Target, a glycosyltransferase from a Desulfobacterales bacterium: MNKVSIILPTIRRIKAERCIEAALKYKGSVDVEIVQGFDTNRIGAPKMIKRLVDKSSHDLVMFLGDDTIPREGYMDGALKAMATLPDGWGLVGLNDQLNDGELLATHWLADKRLLPLLDGEFFHTGYWHCFCDRELTIRCKELSRYVYAPNAIINHDHPMKTGHPLTGDYGRVYSKKWFDHDSNLLADRSRNEWA

Starting nanobody, numbered sequentially like the target: QVQLVESGGGSVQAGGSLRLSCAASGSTVSKYNFGWFRQAPGKEREGVAALLTRGGTAYYADSVKGRFTVSLDNAKNTVYLQMNSLKPEDTALYYCAARPLGVSVSKLFDGFAYWGQGTQVTVSA

Backbone model:
Amino acid sequence: MNKVSIILPTIRRIKAERCIEAALKYKGSVDVEIVQGFDTNRIGAPKMIKRLVDKSSHDLVMFLGDDTIPREGYMDGALKAMATLPDGWGLVGLNDQLNDGELLATHWLADKRLLPLLDGEFFHTGYWHCFCDRELTIRCKELSRYVYAPNAIINHDHPMKTGHPLTGDYGRVYSKKWFDHDSNLLADRSRNEWA
Amino acid sequence: QVQLVESGGGSVQAGGSLRLSCAASGSTVSKYNFGWFRQAPGKEREGVAALLTRGGTAYYADSVKGRFTVSLDNAKNTVYLQMNSLKPEDTALYYCAARPLGVSVSKLFDGFAYWGQGTQVTVSA
Repeated sequence: MNKVSIILPTIRRIKAERCIEAALKYKGSVDVEIVQGFDTNRIGAPKMIKRLVDKSSHDLVMFLGDDTIPREGYMDGALKAMATLPDGWGLVGLNDQLNDGELLATHWLADKRLLPLLDGEFFHTGYWHCFCDRELTIRCKELSRYVYAPNAIINHDHPMKTGHPLTGDYGRVYSKKWFDHDSNLLADRSRNEWA
Repeated sequence: QVQLVESGGGSVQAGGSLRLSCAASGSTVSKYNFGWFRQAPGKEREGVAALLTRGGTAYYADSVKGRFTVSLDNAKNTVYLQMNSLKPEDTALYYCAARPLGVSVSKLFDGFAYWGQGTQVTVSA
């Protein structure tokens, strides 16, 4: 009955394989399409997610990070939460057990009917990495179409490992340059009512 | 931007206690999650404790669990690290760091953009 496209931007192939395995194991009776894309050019999550959403077949789209491990009940929990929204559609924030899902839809189940209300994009593609999920959450709350689903659990792999890395994707996406760009963009867009 | 200044470091004998303070200015502590980090000479910097301020949840590295406690005082705009039962291996430069609530992470000790200058803790046998 329910059909969901899981969009999975990937830079860590082995982690993504574990994510897909768990997502399919615990999907229940939901018909799931995996829409995976490899970010070989490092264009970043907002742009990769836009591309994968454009390729997806179903009206319901779930974003999962390649380092997440869905748990039993994650899909049913997200769908139950979706049903509580006005007319049964909007954005559901998933529980990654690390970030505050009341503030941040870091991972989500969404209905594509949101797209016209969000200027065609879930994560605004002007963001390089950070704060795109904060903007999405705020905008959907303003539309009264956001709910957090604490029972829709998708753990991060090895969440207690390491501090701030100086190299690789972590060194790039958490740099002062990237923080300043994205935080200034959020502030500017918020001041201009997301225009 | 939040600015962070650590204090309360010093020398103490093994078994002793110290309380580190991280005074924030330029913004309120309620807008951030906080981490305490330490770096001993010749070693990589490591996360010691994290505080998710909205929910009040604290996390600790295994090496300090049960001995260290992180807390926050909104009125003083200050984050604390209470360190009890100190050991010589706790000797390090200790840093406070802040991560805006709007920054999501895949690892607990990642994403800290604002750092203090550090305060030295030396534990003698």

All structures and binding effects here are computed predictions, not measurements.

## Round 1

Q: Binder P100, in CDR3, grazes target F131 and F179. How does P100R affect complex formation?

A: It is predicted to be strongly disfavoured, with no reliable pose. Arginine may be too long here.

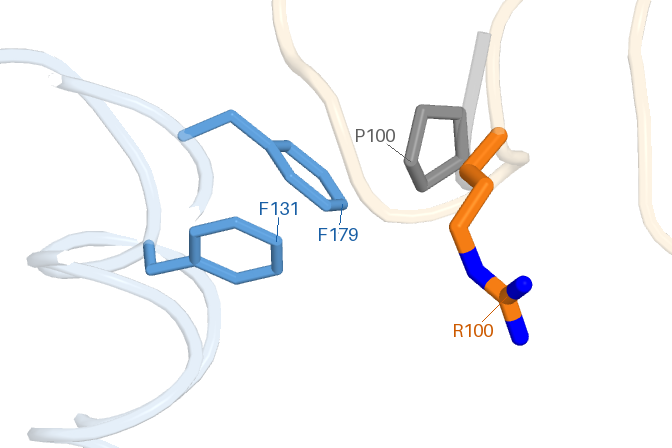
P100R near target F131 and F179, with the old side chain gray, the new orange and target residues blue. These views use one predicted model apiece and draw its polar contacts as dashes; the text goes by what most predictions agree on, which may be fewer bonds.

## Round 2

Q: Binder G55, in CDR2, has no steady contact. K107, in CDR3, rests on target H158 and hydrogen-bonds to the D157 and H158 backbone, near positive K15. Is G55L/K107Y a better binder?

A: Yes, it is predicted to be better, and becomes the running best. L55 meets target D100, while Y107 lies against H158 and K161. Added packing or relieved charge repulsion could explain it, but neither mutation is isolated.

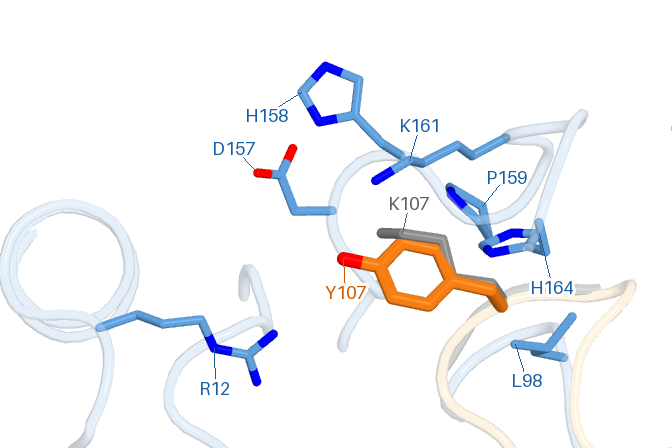
K107Y with target K161, H158 and their neighbours.

## Round 3

Q: Binder D110, in CDR3, hydrogen-bonds to target H164 and touches Y174. True or false: D110Y changes binding very little.

A: True, as modelled, so the running best stands. The pose shifts and tyrosine reaches target S175, K176 and F179, but binder S104 loses its hydrogen bond to target D133. Gains and losses may cancel.

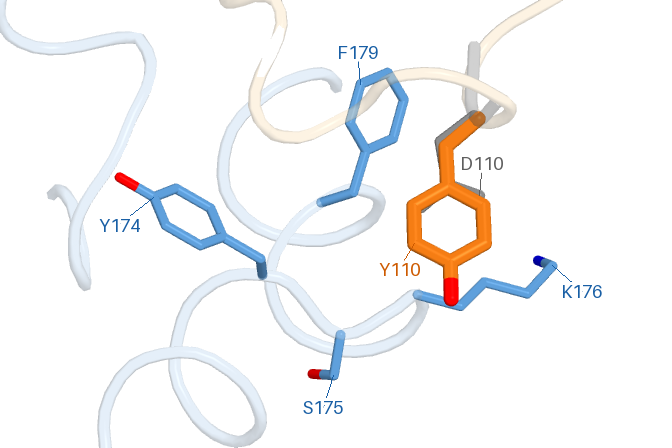
D110Y by target Y174, S175, K176 and F179, with the old binder laid onto the new pose.

## Round 4

Q: Binder L55 leans on target D100. What does L55F do to complex formation?

A: It is predicted to be disfavoured, so leucine stays. Phenylalanine still touches target D100, and the contacts do not explain the decline.

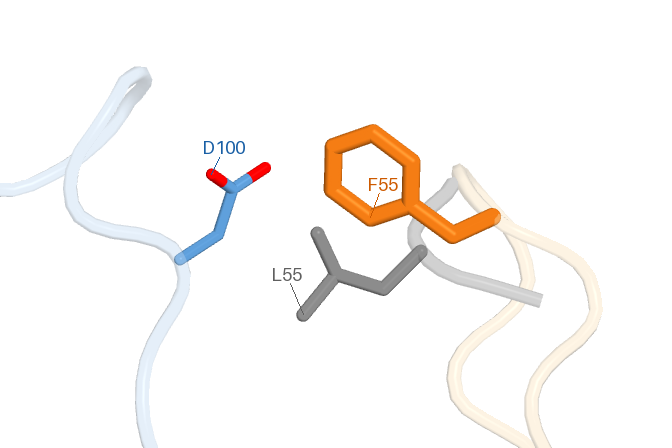
L55F beside target D100.

## Round 5

Q: Binder S106, in CDR3, hydrogen-bonds to target D67, and L55 touches target D100. Does L55F/S106R beat the running best?

A: No, predicted binding is far poorer. F55 keeps its contact. R106 forms a salt bridge with target D67 and touches H156 and Y170, but sits near positive R12. Since L55F alone costs less, arginine probably adds harm through repulsion or crowding.

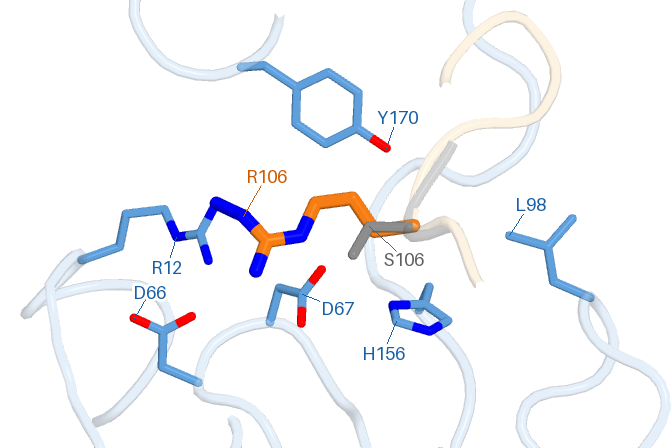
S106R among target R12, D67, H156 and Y170.

## Round 6

Q: Binder F109, in CDR3, rests on target T162. True or false: F109H barely changes binding.

A: False; predicted binding deteriorates. The pose shifts, and histidine touches target H129 and C130, hydrogen-bonding to the H129 backbone. Binder Y107 loses target K161, and binder L108 loses target L98. The less polar phenylalanine may seat the loop better, and it stays.

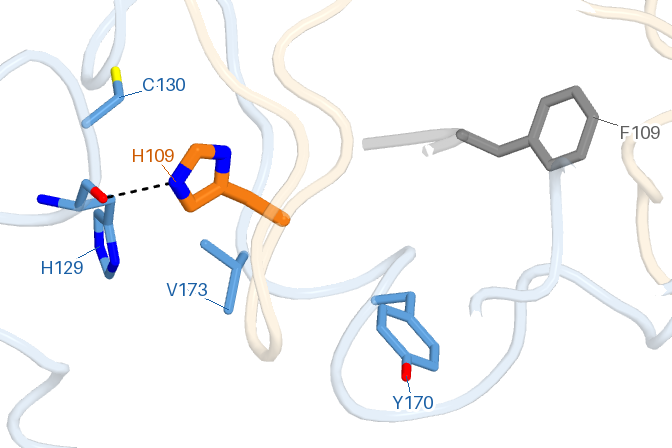
F109H near target H129 and C130, with the old binder laid onto the new pose.

## Round 7

Q: Binder G102, in CDR3, only brushes target L104, F131 and R134. What should G102L do to complex formation?

A: It is predicted to be favoured, giving a new running best. Leucine nestles against target L103, F131 and R134, probably filling a largely hydrophobic space that glycine leaves empty.

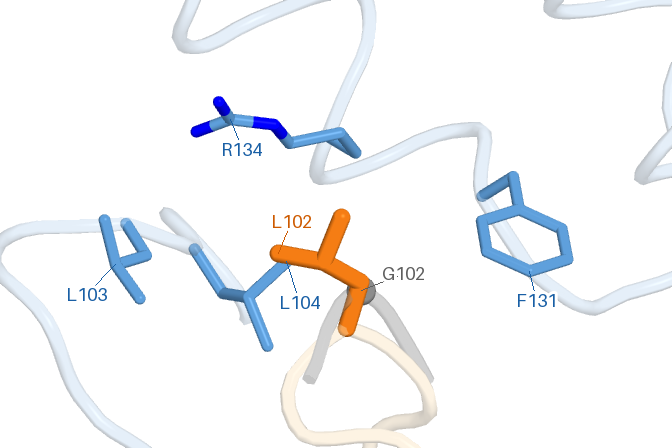
G102L among target L103, L104, F131 and R134.

## Round 8

Q: In CDR3, binder L101 skims target L104, while L108 contacts target L98 and M160 and shares a backbone hydrogen bond with P159. Is L101M/L108N an improvement?

A: No, it is predicted to be far poorer, with no dependable pose. Putting polar asparagine into a hydrophobic contact is a plausible cause, though L101M may contribute.

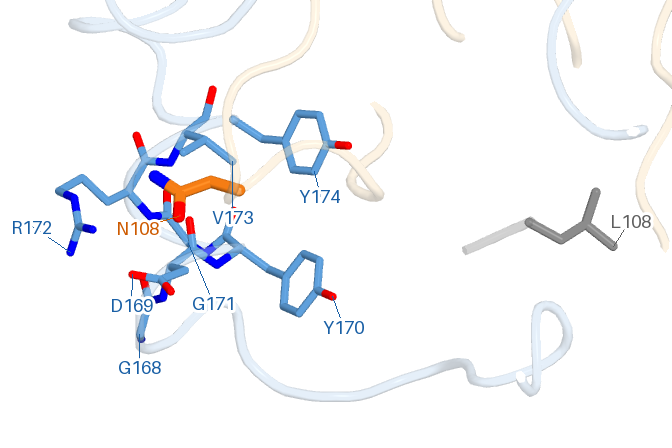
L108N near target Y170, V173 and Y174, with the variant laid onto the earlier pose.

## Round 9

Q: Binder R54, in CDR2, forms a salt bridge with target D100 and touches L103. Binder Y107 hydrogen-bonds to target R12 and contacts H158, P159, K161 and Y170. True or false: R54Y/Y107L matters little to binding.

A: False; predicted binding deteriorates sharply, and the pose is uncertain. Losing the salt bridge, the phenol ring or both could be responsible.

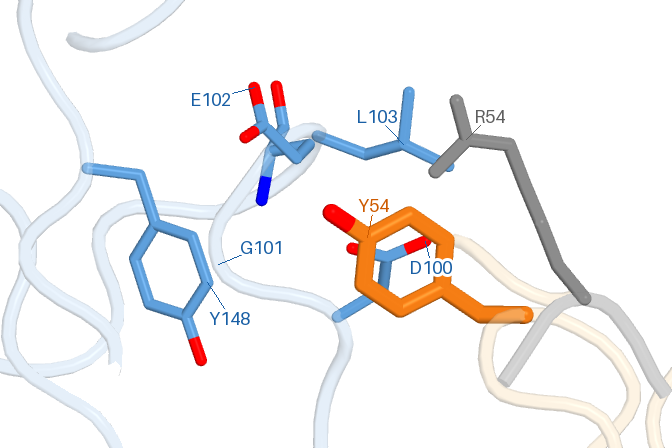
R54Y near target D100 and L103, with the variant laid onto the earlier pose.

## Round 10

Q: Binder R54 pairs with target D100. V105, in CDR3, touches target Y174 and makes a backbone hydrogen bond to N99. How does R54L/V105I affect complex formation?

A: It is predicted to be strongly disfavoured. I105 keeps that bond, adds one to target H156 and touches L98, but L54 scarcely reaches target L103. The lost salt bridge is a likely, though unisolated, cause.

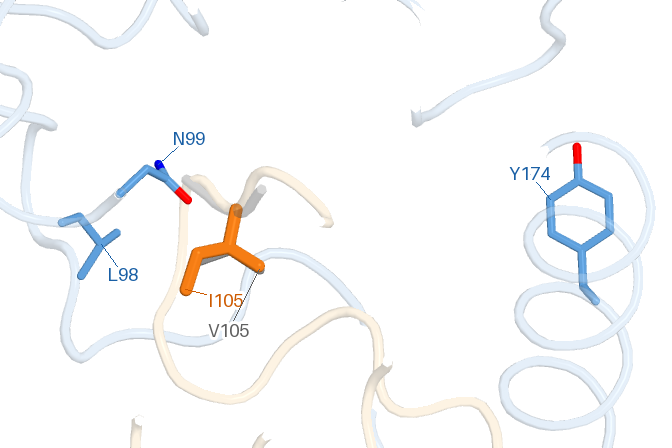
V105I with target L98, N99 and Y174.

## Round 11

Q: Binder L55 touches target D100, and Y107 spans target R12, H158, P159, K161 and Y170. Would L55D/Y107W bind better?

A: No, it is expected to bind far worse. D55 makes no steady contact, perhaps repelled by target D100. Tryptophan keeps only target Y170, suggesting that an aromatic ring alone is not enough. Either mutation could be responsible.

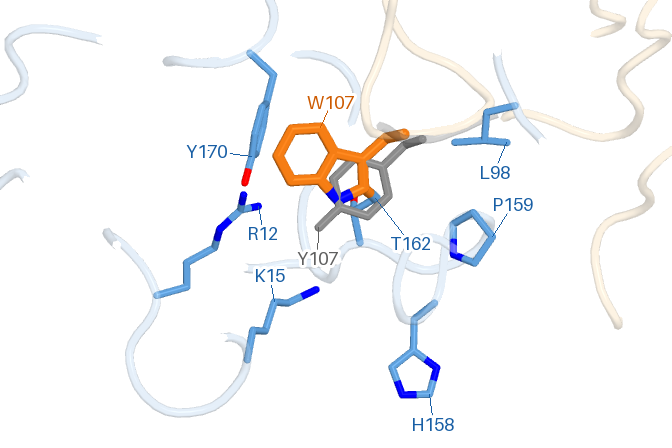
Y107W with target R12, H158, P159 and Y170.

## Round 12

Q: Binder L101 grazes target L104, while V105 touches target Y174 and bonds to N99 through its backbone. True or false: L101V/V105E changes binding very little.

A: True, by prediction, and the running best is kept. V101 stays peripheral. E105 retains the backbone bond and adds a hydrogen bond to target H129, which may offset the lost Y174 contact.

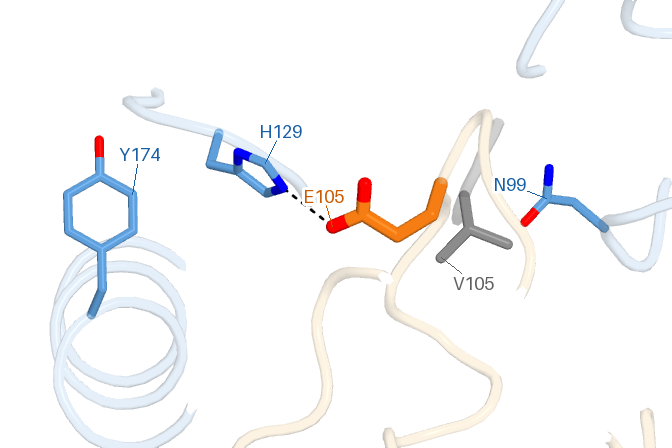
V105E with target N99, H129 and Y174.

## Round 13

Q: Binder G111, in CDR3, lightly touches target Y174. What happens to complex formation with G111R?

A: It is predicted to be strongly disfavoured, and no trustworthy pose emerges. The loop may need glycine's small size or backbone freedom.

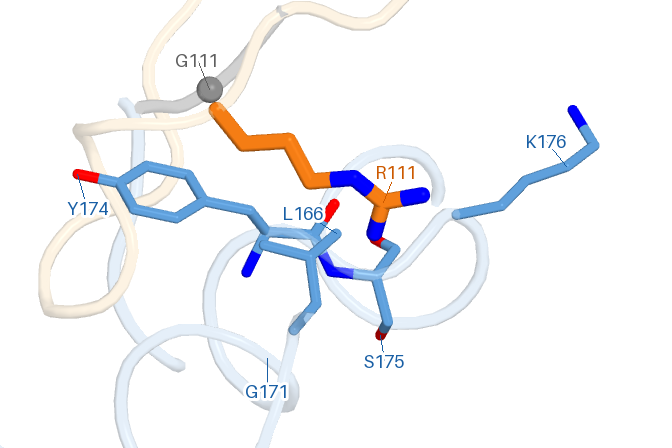
G111R near target Y174, S175 and K176, with the variant laid onto the earlier pose.

## Round 14

Q: Binder Y107 bonds to target R12 and lies along H158, P159, K161 and Y170, while F109 now rests on target M160. Does Y107E/F109H outdo the running best?

A: No, predicted binding is far poorer, without a settled pose. F109H already hurts an earlier design, and glutamate probably cannot replace tyrosine's broad packing.

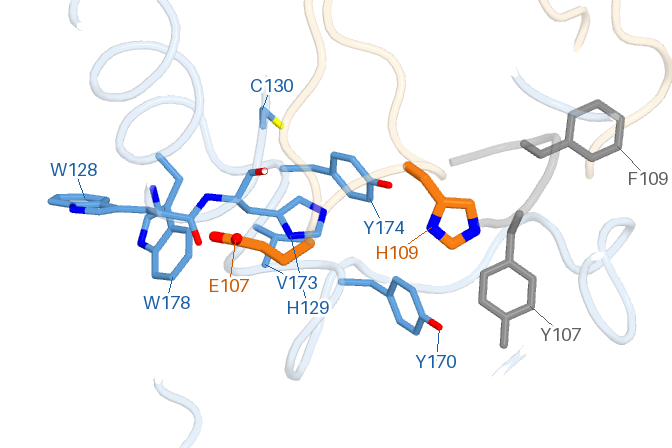
Y107E/F109H near target H129, Y170 and Y174, with the variant laid onto the earlier pose.

## Round 15

Q: Binder Y107 holds those same contacts, and G111 grazes target Y174. True or false: Y107S/G111R leaves binding much the same.

A: False; modelled binding deteriorates greatly, with no credible pose. G111R does this alone, so serine's effect cannot be separated.

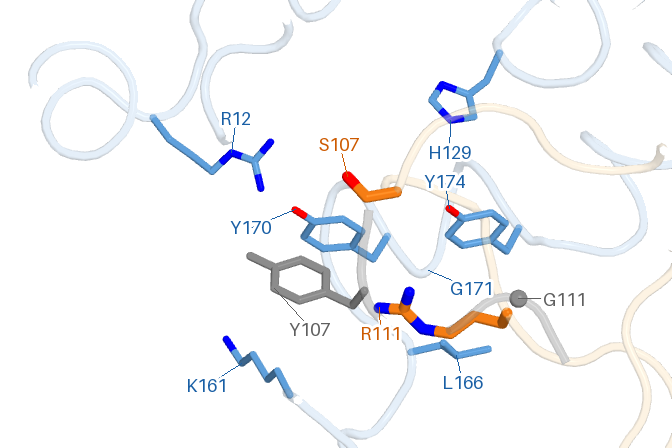
Y107S/G111R near target R12, K161 and Y174, with the variant laid onto the earlier pose.

## Round 16

Q: In CDR3, binder P100 touches target F179, and A113 has no steady contact. How does P100D/A113L affect complex formation?

A: It is predicted to be favoured, and becomes the running best. Aspartate keeps the F179 contact, while L113 covers target S175, K176 and F179. That extra packing may be the reason, but neither mutation is tested alone.

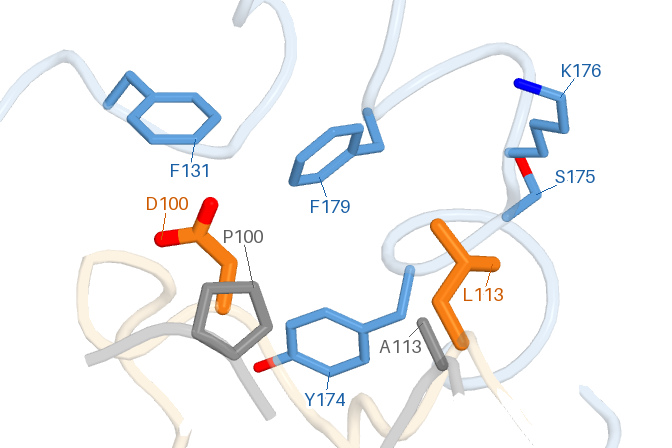
P100D/A113L with target F131, S175, K176 and F179.

## What the target wants

The best design overall carries G55L/P100D/G102L/K107Y/A113L and is predicted to bind far better than the start.

Final sequence: QVQLVESGGGSVQAGGSLRLSCAASGSTVSKYNFGWFRQAPGKEREGVAALLTRLGTAYYADSVKGRFTVSLDNAKNTVYLQMNSLKPEDTALYYCAARDLLVSVSYLFDGFLYWGQGTQVTVSA

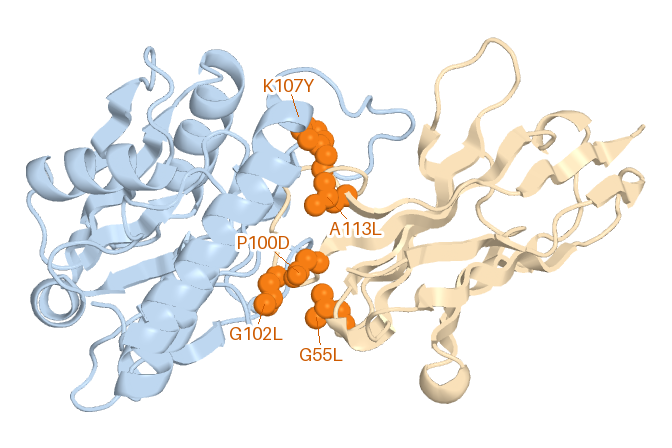
The final complex, target pale blue and binder pale orange, with side chains that differ from the start as orange spheres.

The predictions favour an interface carried mostly by CDR3. Hydrophobic binder residues cover the target: L102 at L103 and F131, V103 at Y174 and F179, L108 at L98 and M160, F109 near T162, and L113 at F179. Binder 107 suits tyrosine against target H158, P159, K161 and Y170, although every alternative is tested alongside another mutation.

Polar anchors complete the fit: binder R54 to target D100, S104 to D133, S106 to D67, and the V105 backbone to N99. Binder 55 prefers leucine to phenylalanine, while 101, 105 and 110 tolerate some change.

The predictions argue against arginine at binder 100, 111 and probably 106, and against histidine at 109. Less certainly, they discourage giving up R54, placing an acid at 55, or making 108 polar.